The target was 5-carboxymethyl-2-hydroxymuconate Delta-isomerase from Cohaesibacter.

Target sequence: MPHMIITYAREIEDKTDIKALVKSVWDTAEKSGLFTPAAIKSRALPVDAFVTGGTYKPFVHIDAKMFAGRTVEQKQTLIAALRETVSAAVGSGVSVSVEAIDMDKACYTKN

Starting nanobody, numbered sequentially along the chain: DVQLQASGGGSVQAGGSLRLSCVASQNIDSFNFIGWYRQVPGSQRERVALIYSGSISYAGSVEGRFTISRDNAKNSIYLQMNNLKPEDSAVYYCRAFFMRSYWGQGTQVTVSS

Folding the sequences together gives this model.
Amino acid sequence: MPHMIITYAREIEDKTDIKALVKSVWDTAEKSGLFTPAAIKSRALPVDAFVTGGTYKPFVHIDAKMFAGRTVEQKQTLIAALRETVSAAVGSGVSVSVEAIDMDKACYTKN
Amino acid sequence: DVQLQASGGGSVQAGGSLRLSCVASQNIDSFNFIGWYRQVPGSQRERVALIYSGSISYAGSVEGRFTISRDNAKNSIYLQMNNLKPEDSAVYYCRAFFMRSYWGQGTQVTVSS
């Protein structure tokens, strides 16, 4: 069950529709074809206190959590698409990073 | 495959207006995002205006002067460029993203003083 967890510098809310950003990340995960659409969860968590690169450049980071078993190539395609989706929405003044994270299915449950 | 066809570039004097059009080979809502980029020689392509998931994003330098819109029935997006400035002179590109980038051919916009 993939979880797309977006952590973002609060100040990007001034110029970015966060609900649309969350939906665009969900849409990109869906369009990848790697997941059952009903299982995809996307969310955003604001950060009020951060330091980046000495200039305090705002950032967005995605933890793209999924069950183990996808190839490195599949993960690379997904995380590149997620990075591009977010970068396009927030613009070049925002640092964007994405990490694919494997979960152990034996240690996951839901209703 | 995604195909994009951009048009509407030209030469205008400062303060003038132009309208760019881009026709896509599929519905606008099928893309992760779609919009306009521009490039001056020697620089990277920069975002001008985008439609993504029902929202619109503009570069700060064009906000208030440029308006992106769409017509889903015609698989088209538009860029209305008002109050043009010499620094808006560039090749304008339509970009659609569907798990990777697809680019239209550029259309030249030239704004003279």

The structures and binding effects described here, however plausible, were computed and not measured.

The first design, Phe33Gly in CDR1, was predicted to be highly damaging. In the starting nanobody, Phe33 rested against Thr85 and Ala88 on a target helix, whereas the glycine variant could not be placed reliably on the target. Glycine has no side chain and makes the backbone more flexible, so the loss of a hydrophobic contact and a loosened loop may both have contributed.

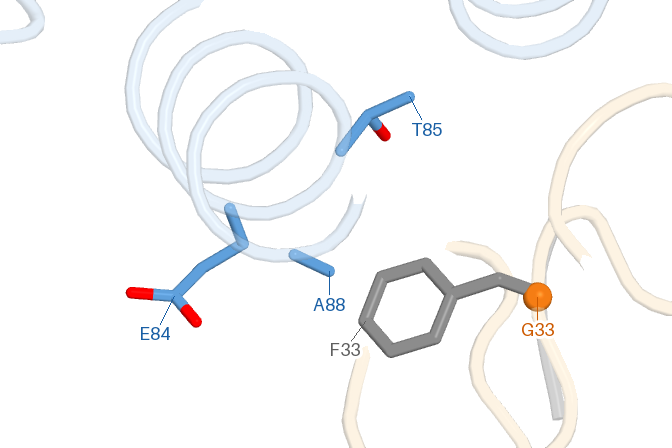
Phe33Gly laid onto the earlier design's pose, with the old side chain in gray, the new residue in orange and target Glu84, Thr85 and Ala88 in blue. Here and below, any dashes link polar atoms that lie close in one sampled model; the description keeps to bonds found in a majority of the models.

Phe97Arg, in CDR3, gave a much poorer predicted binder than the starting design. The phenyl ring had lain against target Ala81 and Glu84, and no dependable binding mode emerged with arginine. Although arginine could in principle pair with Glu84, binder Arg95 already did so, and a second long cation may have been hard to accommodate.

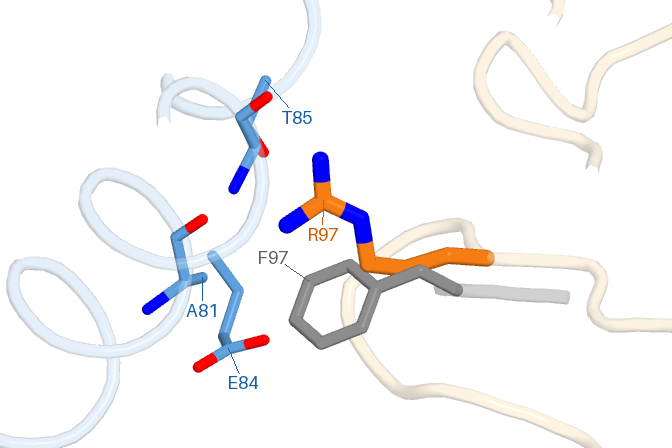
Phe97Arg laid onto the earlier design's pose, with target Ala81, Glu84 and Thr85.

Phe33Ala was also predicted to impair binding severely, leaving the starting nanobody as the current lead. As with glycine, the position of the binder became uncertain. Alanine constrains the backbone more than glycine does, so the likelier common cause was removal of the large ring that covered target Thr85 and Ala88.

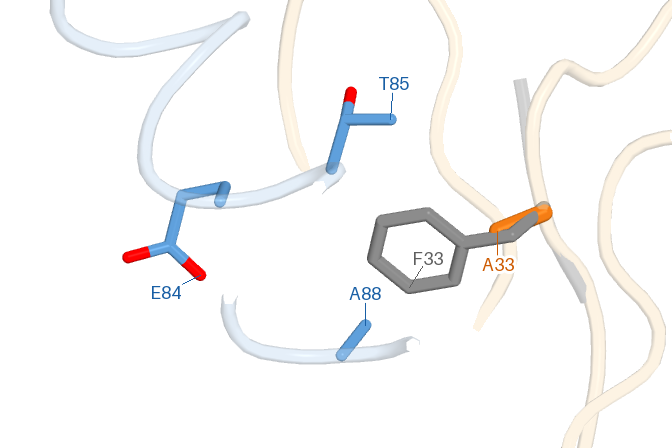
Phe33Ala superimposed on the earlier design's pose, beside target Glu84, Thr85 and Ala88.

Ser57Thr, in CDR2, was predicted to improve binding, and this design became the current lead. Ser57 had formed a hydrogen bond to the backbone of target Ala89, while threonine only grazed Ala88 and Ala89. The contacts therefore did not explain the gain. One possibility is that the small, β-branched side chain steadied the local conformation of the binder.

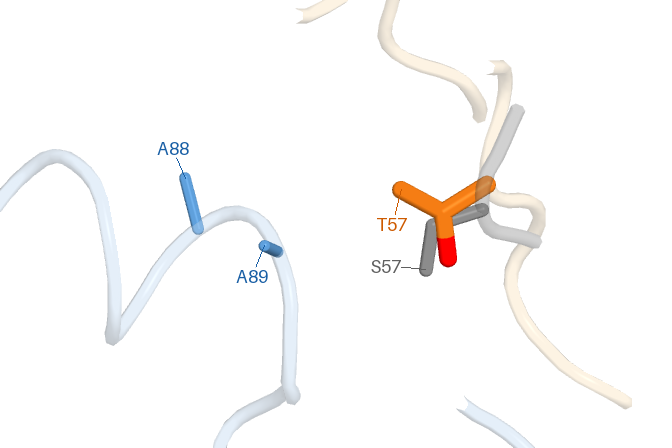
Ser57Thr with target Ala88 and Ala89.

Added to this lead, Ser30Asn in CDR1 was predicted to be tolerated without clear benefit and was not retained. Both serine and asparagine made only marginal contact with target Lys31, consistent with an exchange of small polar residues at the rim of the interface.

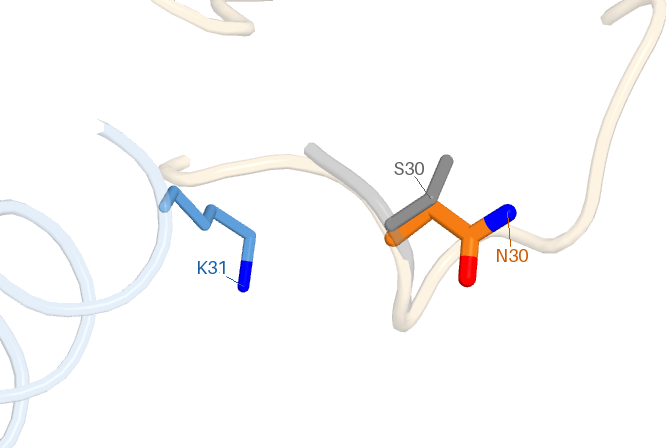
Ser30Asn beside target Lys31.

The design carrying Asn32Val in CDR1 was predicted to bind more tightly, making Asn32Val/Ser57Thr the current lead. A hydrogen bond from Asn32 to target Thr28 gave way to valine packing against target Ser24, Asp27, Lys31 and Thr85. CDR2 adjusted as well, with binder Tyr52 gaining a hydrogen bond to the backbone of target Asp17. Binder Ser53 shifted its packing from target Ser24 to Ala20, and exchanged a hydrogen bond to Asp27 for one to Ser24. A compact nonpolar group may have suited this site because even polar target residues offer carbon surfaces to pack against.

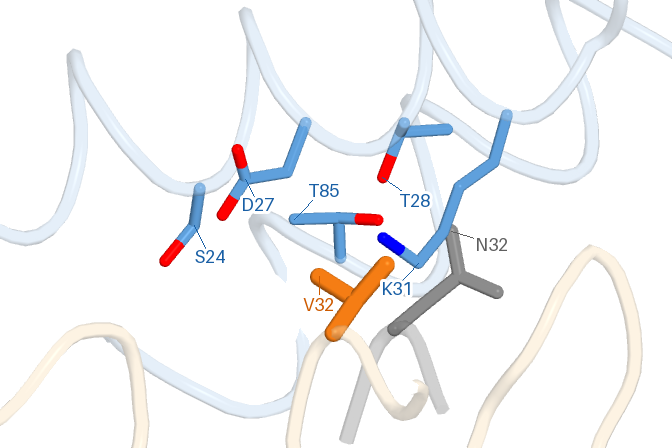
Asn32Val among target Ser24, Asp27, Thr28, Lys31 and Thr85.

Met99Leu, in CDR3, was expected neither to help nor to hurt, and the lead was unchanged. Leucine preserved the contacts with target Lys31 and Ser32 but did not reach Thr77 and Ala81, as the longer methionine had. Elsewhere, binder Arg95 gained packing against target Glu84, and binder Ser101 formed a hydrogen bond to the same residue. These gains may have offset the loss, or the extra reach of methionine may have mattered little.

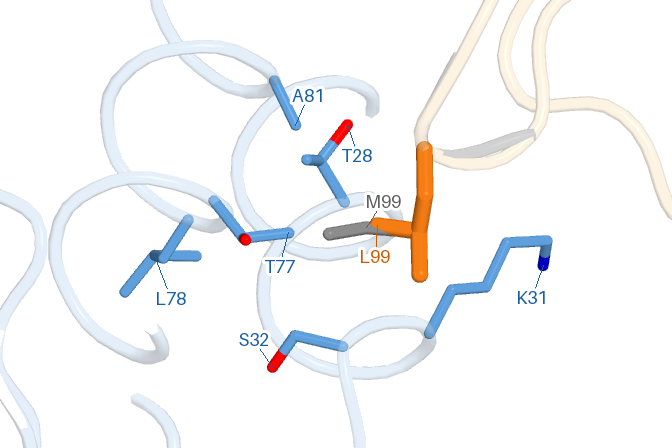
Met99Leu with target Thr28, Lys31, Ser32, Thr77, Leu78 and Ala81.

Ser30Asn, now made on the Asn32Val/Ser57Thr background, was predicted to be advantageous and was carried into the current lead. Residue 30 still only brushed target Lys31. The new contacts lay in CDR3, where Arg95 packed against target Glu84 and Ser101 hydrogen-bonded to it. The same two contacts had accompanied Met99Leu without a net gain, so they were at most a partial explanation. The effect of Asn30 apparently depended on the surrounding sequence.

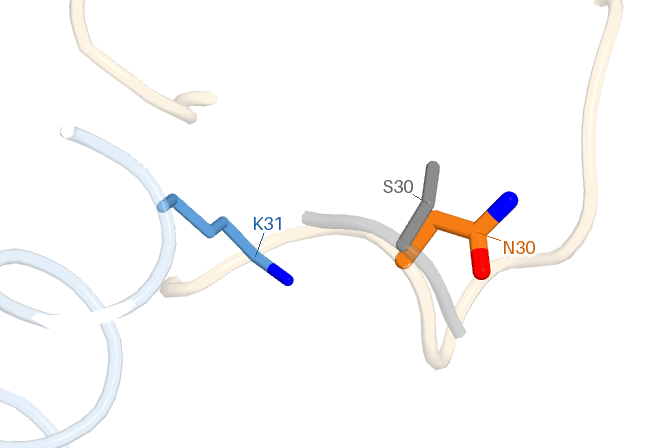
Ser30Asn and the neighbouring target residue Lys31.

Ser53Pro, in CDR2, was predicted to bind far more weakly than this lead. Serine had hydrogen-bonded to the backbone of target Ala20 and Ser24 and to the Ser24 side chain, while resting against Ala20 and Lys23. With proline the binder adopted a different pose, in which residue 53 made a backbone hydrogen bond to target Ser24 and lay against Asp27 and Thr28. Proline has neither a hydroxyl nor a backbone NH, and probably could not sustain the original network.

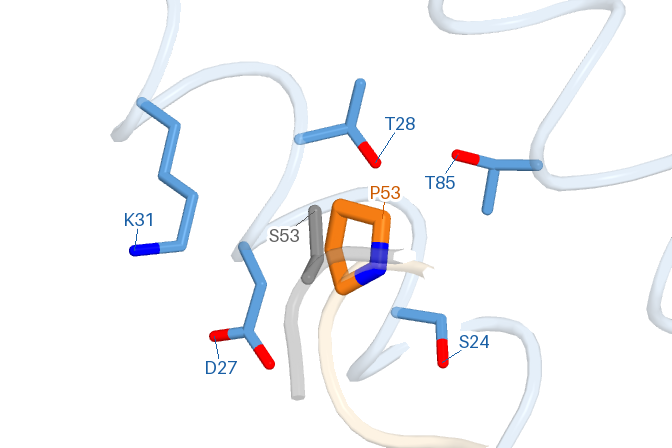
Ser53Pro, with the old binder laid onto the new pose, near target Ser24, Asp27, Thr28, Lys31 and Thr85.

Arg95Met, in CDR3, was expected to hurt binding greatly and was discarded. Arginine had both packed against target Glu84 and formed a salt bridge with it, and the methionine variant yielded no trustworthy arrangement of the complex. Because methionine is long and flexible but uncharged, the result suggested that the charge pair was the important feature.

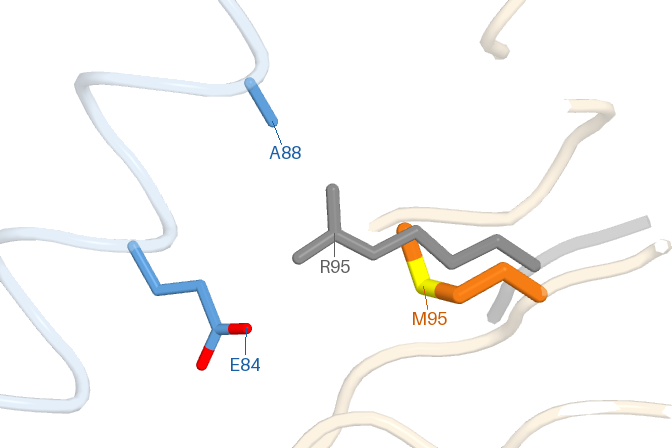
Arg95Met with target Glu84 and Ala88.

Thr57Leu produced a far poorer predicted binder. Threonine had only skimmed target Lys15 and Ala89, and leucine made fuller contact with Ala89. However, binder Phe33 lost its contact with target Thr85, while binder Ser53 traded its hydrogen bond to the target Ser24 side chain for packing on that residue and a bond to Asp27. The larger side chain may have gained its local contact by displacing more valuable parts of the interface.

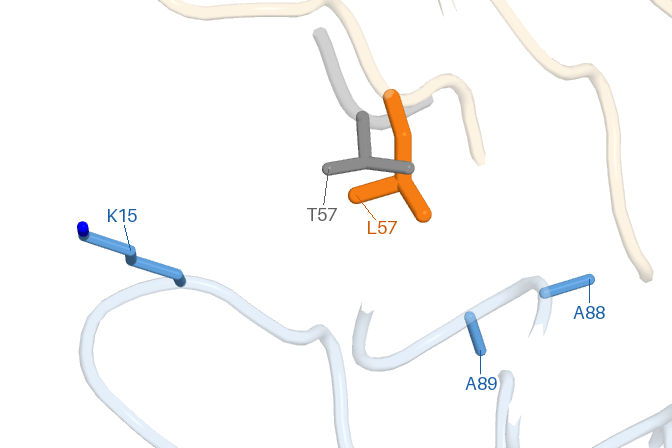
Thr57Leu beside target Lys15, Ala88 and Ala89.

Phe97Lys was predicted to be severely damaging. Once the ring that met target Ala81 and Glu84 was replaced, the binder had no well-defined placement. Together with the arginine result, this suggested that a long, positively charged side chain did not suit position 97, despite the nearby acidic residue.

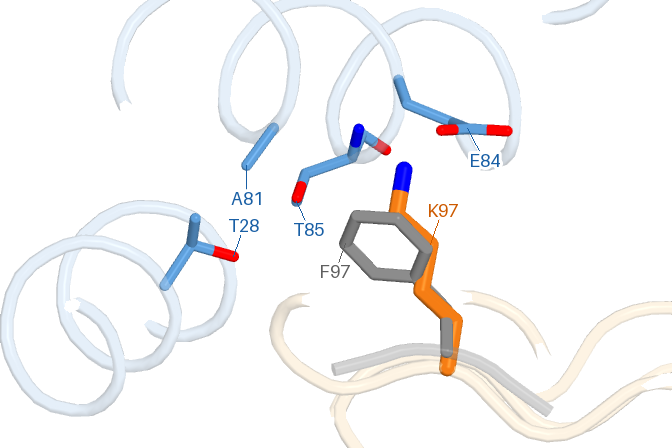
Phe97Lys laid onto the earlier design's pose, with target Thr28, Ala81, Glu84 and Thr85.

Thr57Tyr was predicted to impair binding markedly, so Thr57 was kept. Of threonine's two glancing contacts, with target Lys15 and Ala89, tyrosine retained only the first. So small a difference did not account for the outcome, although the results for leucine and tyrosine both pointed to a size limit at this position.

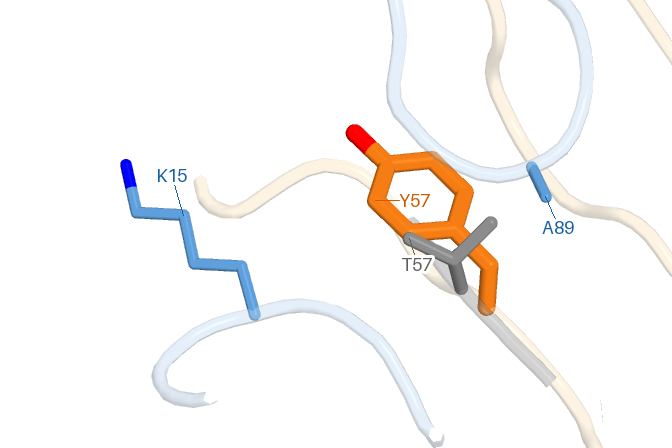
Thr57Tyr near target Lys15 and Ala89.

The Ser53Asp design was predicted to bind much more weakly. Aspartate remained against target Ala20 and Lys23 and formed a salt bridge with Lys23, but serine's hydrogen bonds to Ala20 and Ser24 disappeared. Binder Val32 gained contact with target Thr85, while target Glu84 lost its packing with binder Arg95 and its hydrogen bond to Ser101. A carboxylate cannot donate hydrogen bonds as a hydroxyl does, and the new charge pair apparently did not compensate.

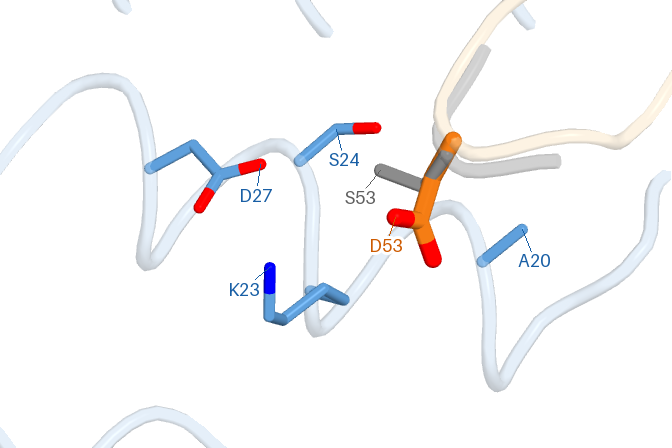
Ser53Asp with target Ala20, Lys23, Ser24 and Asp27.

Phe97Leu was expected to hurt considerably. Leucine contacted target Glu84 and Thr85 in place of Ala81 and Glu84. Binder Val32 gained contact with target Thr28 and binder Ser101 gained a backbone hydrogen bond to Glu84, but binder Tyr52 lost its bond to the target Asp17 backbone and Arg95 no longer packed against Glu84. Hydrophobicity alone thus seemed insufficient, perhaps because a branched aliphatic group seated the binder differently from a flat ring.

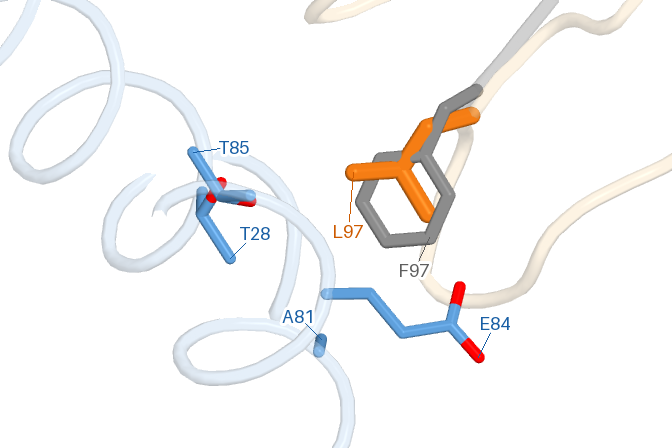
Phe97Leu among target Thr28, Ala81, Glu84 and Thr85.

Phe97Asn was predicted to be tolerated, roughly matching the current lead without replacing it. The ring's packing on target Ala81 and Glu84 was exchanged for a hydrogen bond to Glu84. Binder Ser101 added a backbone hydrogen bond to that residue, and binder Arg95 lost its packing there. Those two changes had also occurred with leucine, so the small, planar amide and its direct hydrogen bond were the likelier source of compensation.

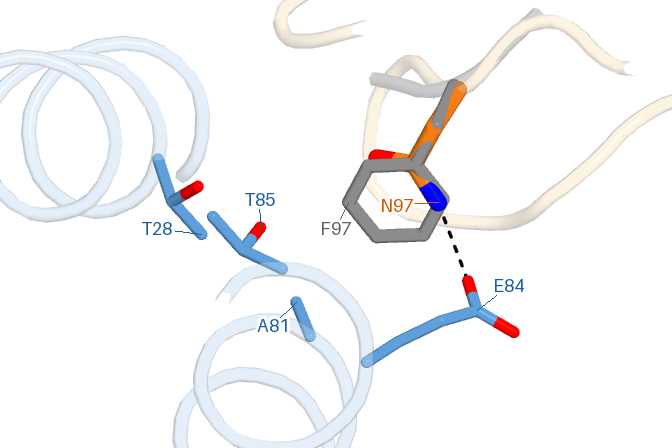
Phe97Asn with target Thr28, Ala81, Glu84 and Thr85.

Phe33Gly, repeated on the current lead, was again predicted to be highly damaging. This time the complex could be modelled, but glycine made no consistent contact in place of the ring's packing on target Thr85 and Ala88. Binder Phe97 picked up contact with Thr85, and Arg95 lost its packing against target Glu84. Binder Ser53 moved its packing from target Ala20 to Ser24, and a hydrogen bond from Ser24 to Asp27. The accumulated mutations evidently had not made the ring dispensable.

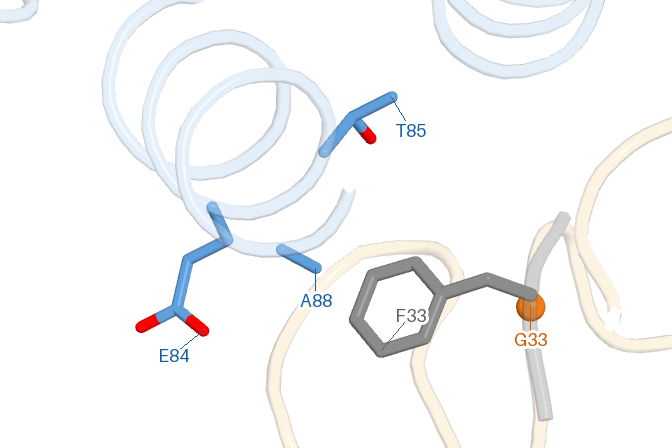
Phe33Gly beside target Glu84, Thr85 and Ala88.

Ser53Glu gave a much poorer predicted binder and was not adopted. Glutamate lay against target Ala20, Lys23, Ser24 and Asp27, but made none of serine's hydrogen bonds and brought its negative charge close to that of Asp27. As with aspartate, binder Val32 gained contact with target Thr85, while the Arg95 packing and Ser101 hydrogen bond at target Glu84 were lost. Repulsion may have contributed, although disruption of the serine hydrogen bonds was common to all three replacements.

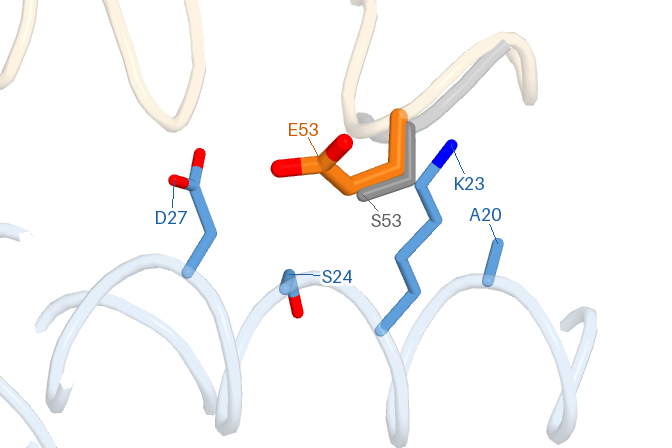
Ser53Glu with target Ala20, Lys23, Ser24 and Asp27.

The best design overall was Ser30Asn/Asn32Val/Ser57Thr, a far better predicted binder than the starting nanobody, with a confidently modelled interface.

Final sequence: DVQLQASGGGSVQAGGSLRLSCVASQNIDNFVFIGWYRQVPGSQRERVALIYSGSITYAGSVEGRFTISRDNAKNSIYLQMNNLKPEDSAVYYCRAFFMRSYWGQGTQVTVSS

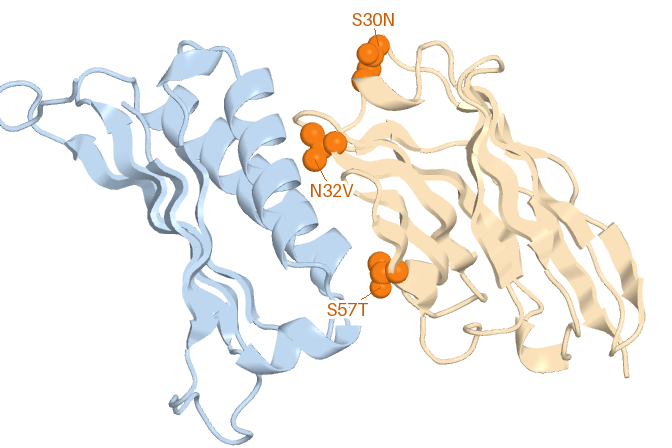
The whole final complex, with the target in pale blue, the binder in pale orange and the side chains that differ from the start as orange spheres.

Overall, the predictions favored a binder that combined nonpolar packing on the target's helices with well-placed polar groups. Three binder positions appeared central: a large hydrophobic ring at 33 over target Thr85 and Ala88, arginine at 95 paired with target Glu84, and serine at 53 hydrogen-bonded to target Ala20 and Ser24. Valine was preferred to asparagine at binder position 32, threonine was the best residue tried at 57, and asparagine at 30 helped only once Val32 was present. Position 97 accepted phenylalanine or asparagine, and 99 methionine or leucine. Binder Arg47, Leu50, Tyr52, Ser55, Phe98 and Ser101 also contacted the target but were not varied. The predictions disfavored truncating residue 33, removing the charge at 95, proline or acidic residues at 53, bulky residues at 57, and arginine, lysine or leucine at 97.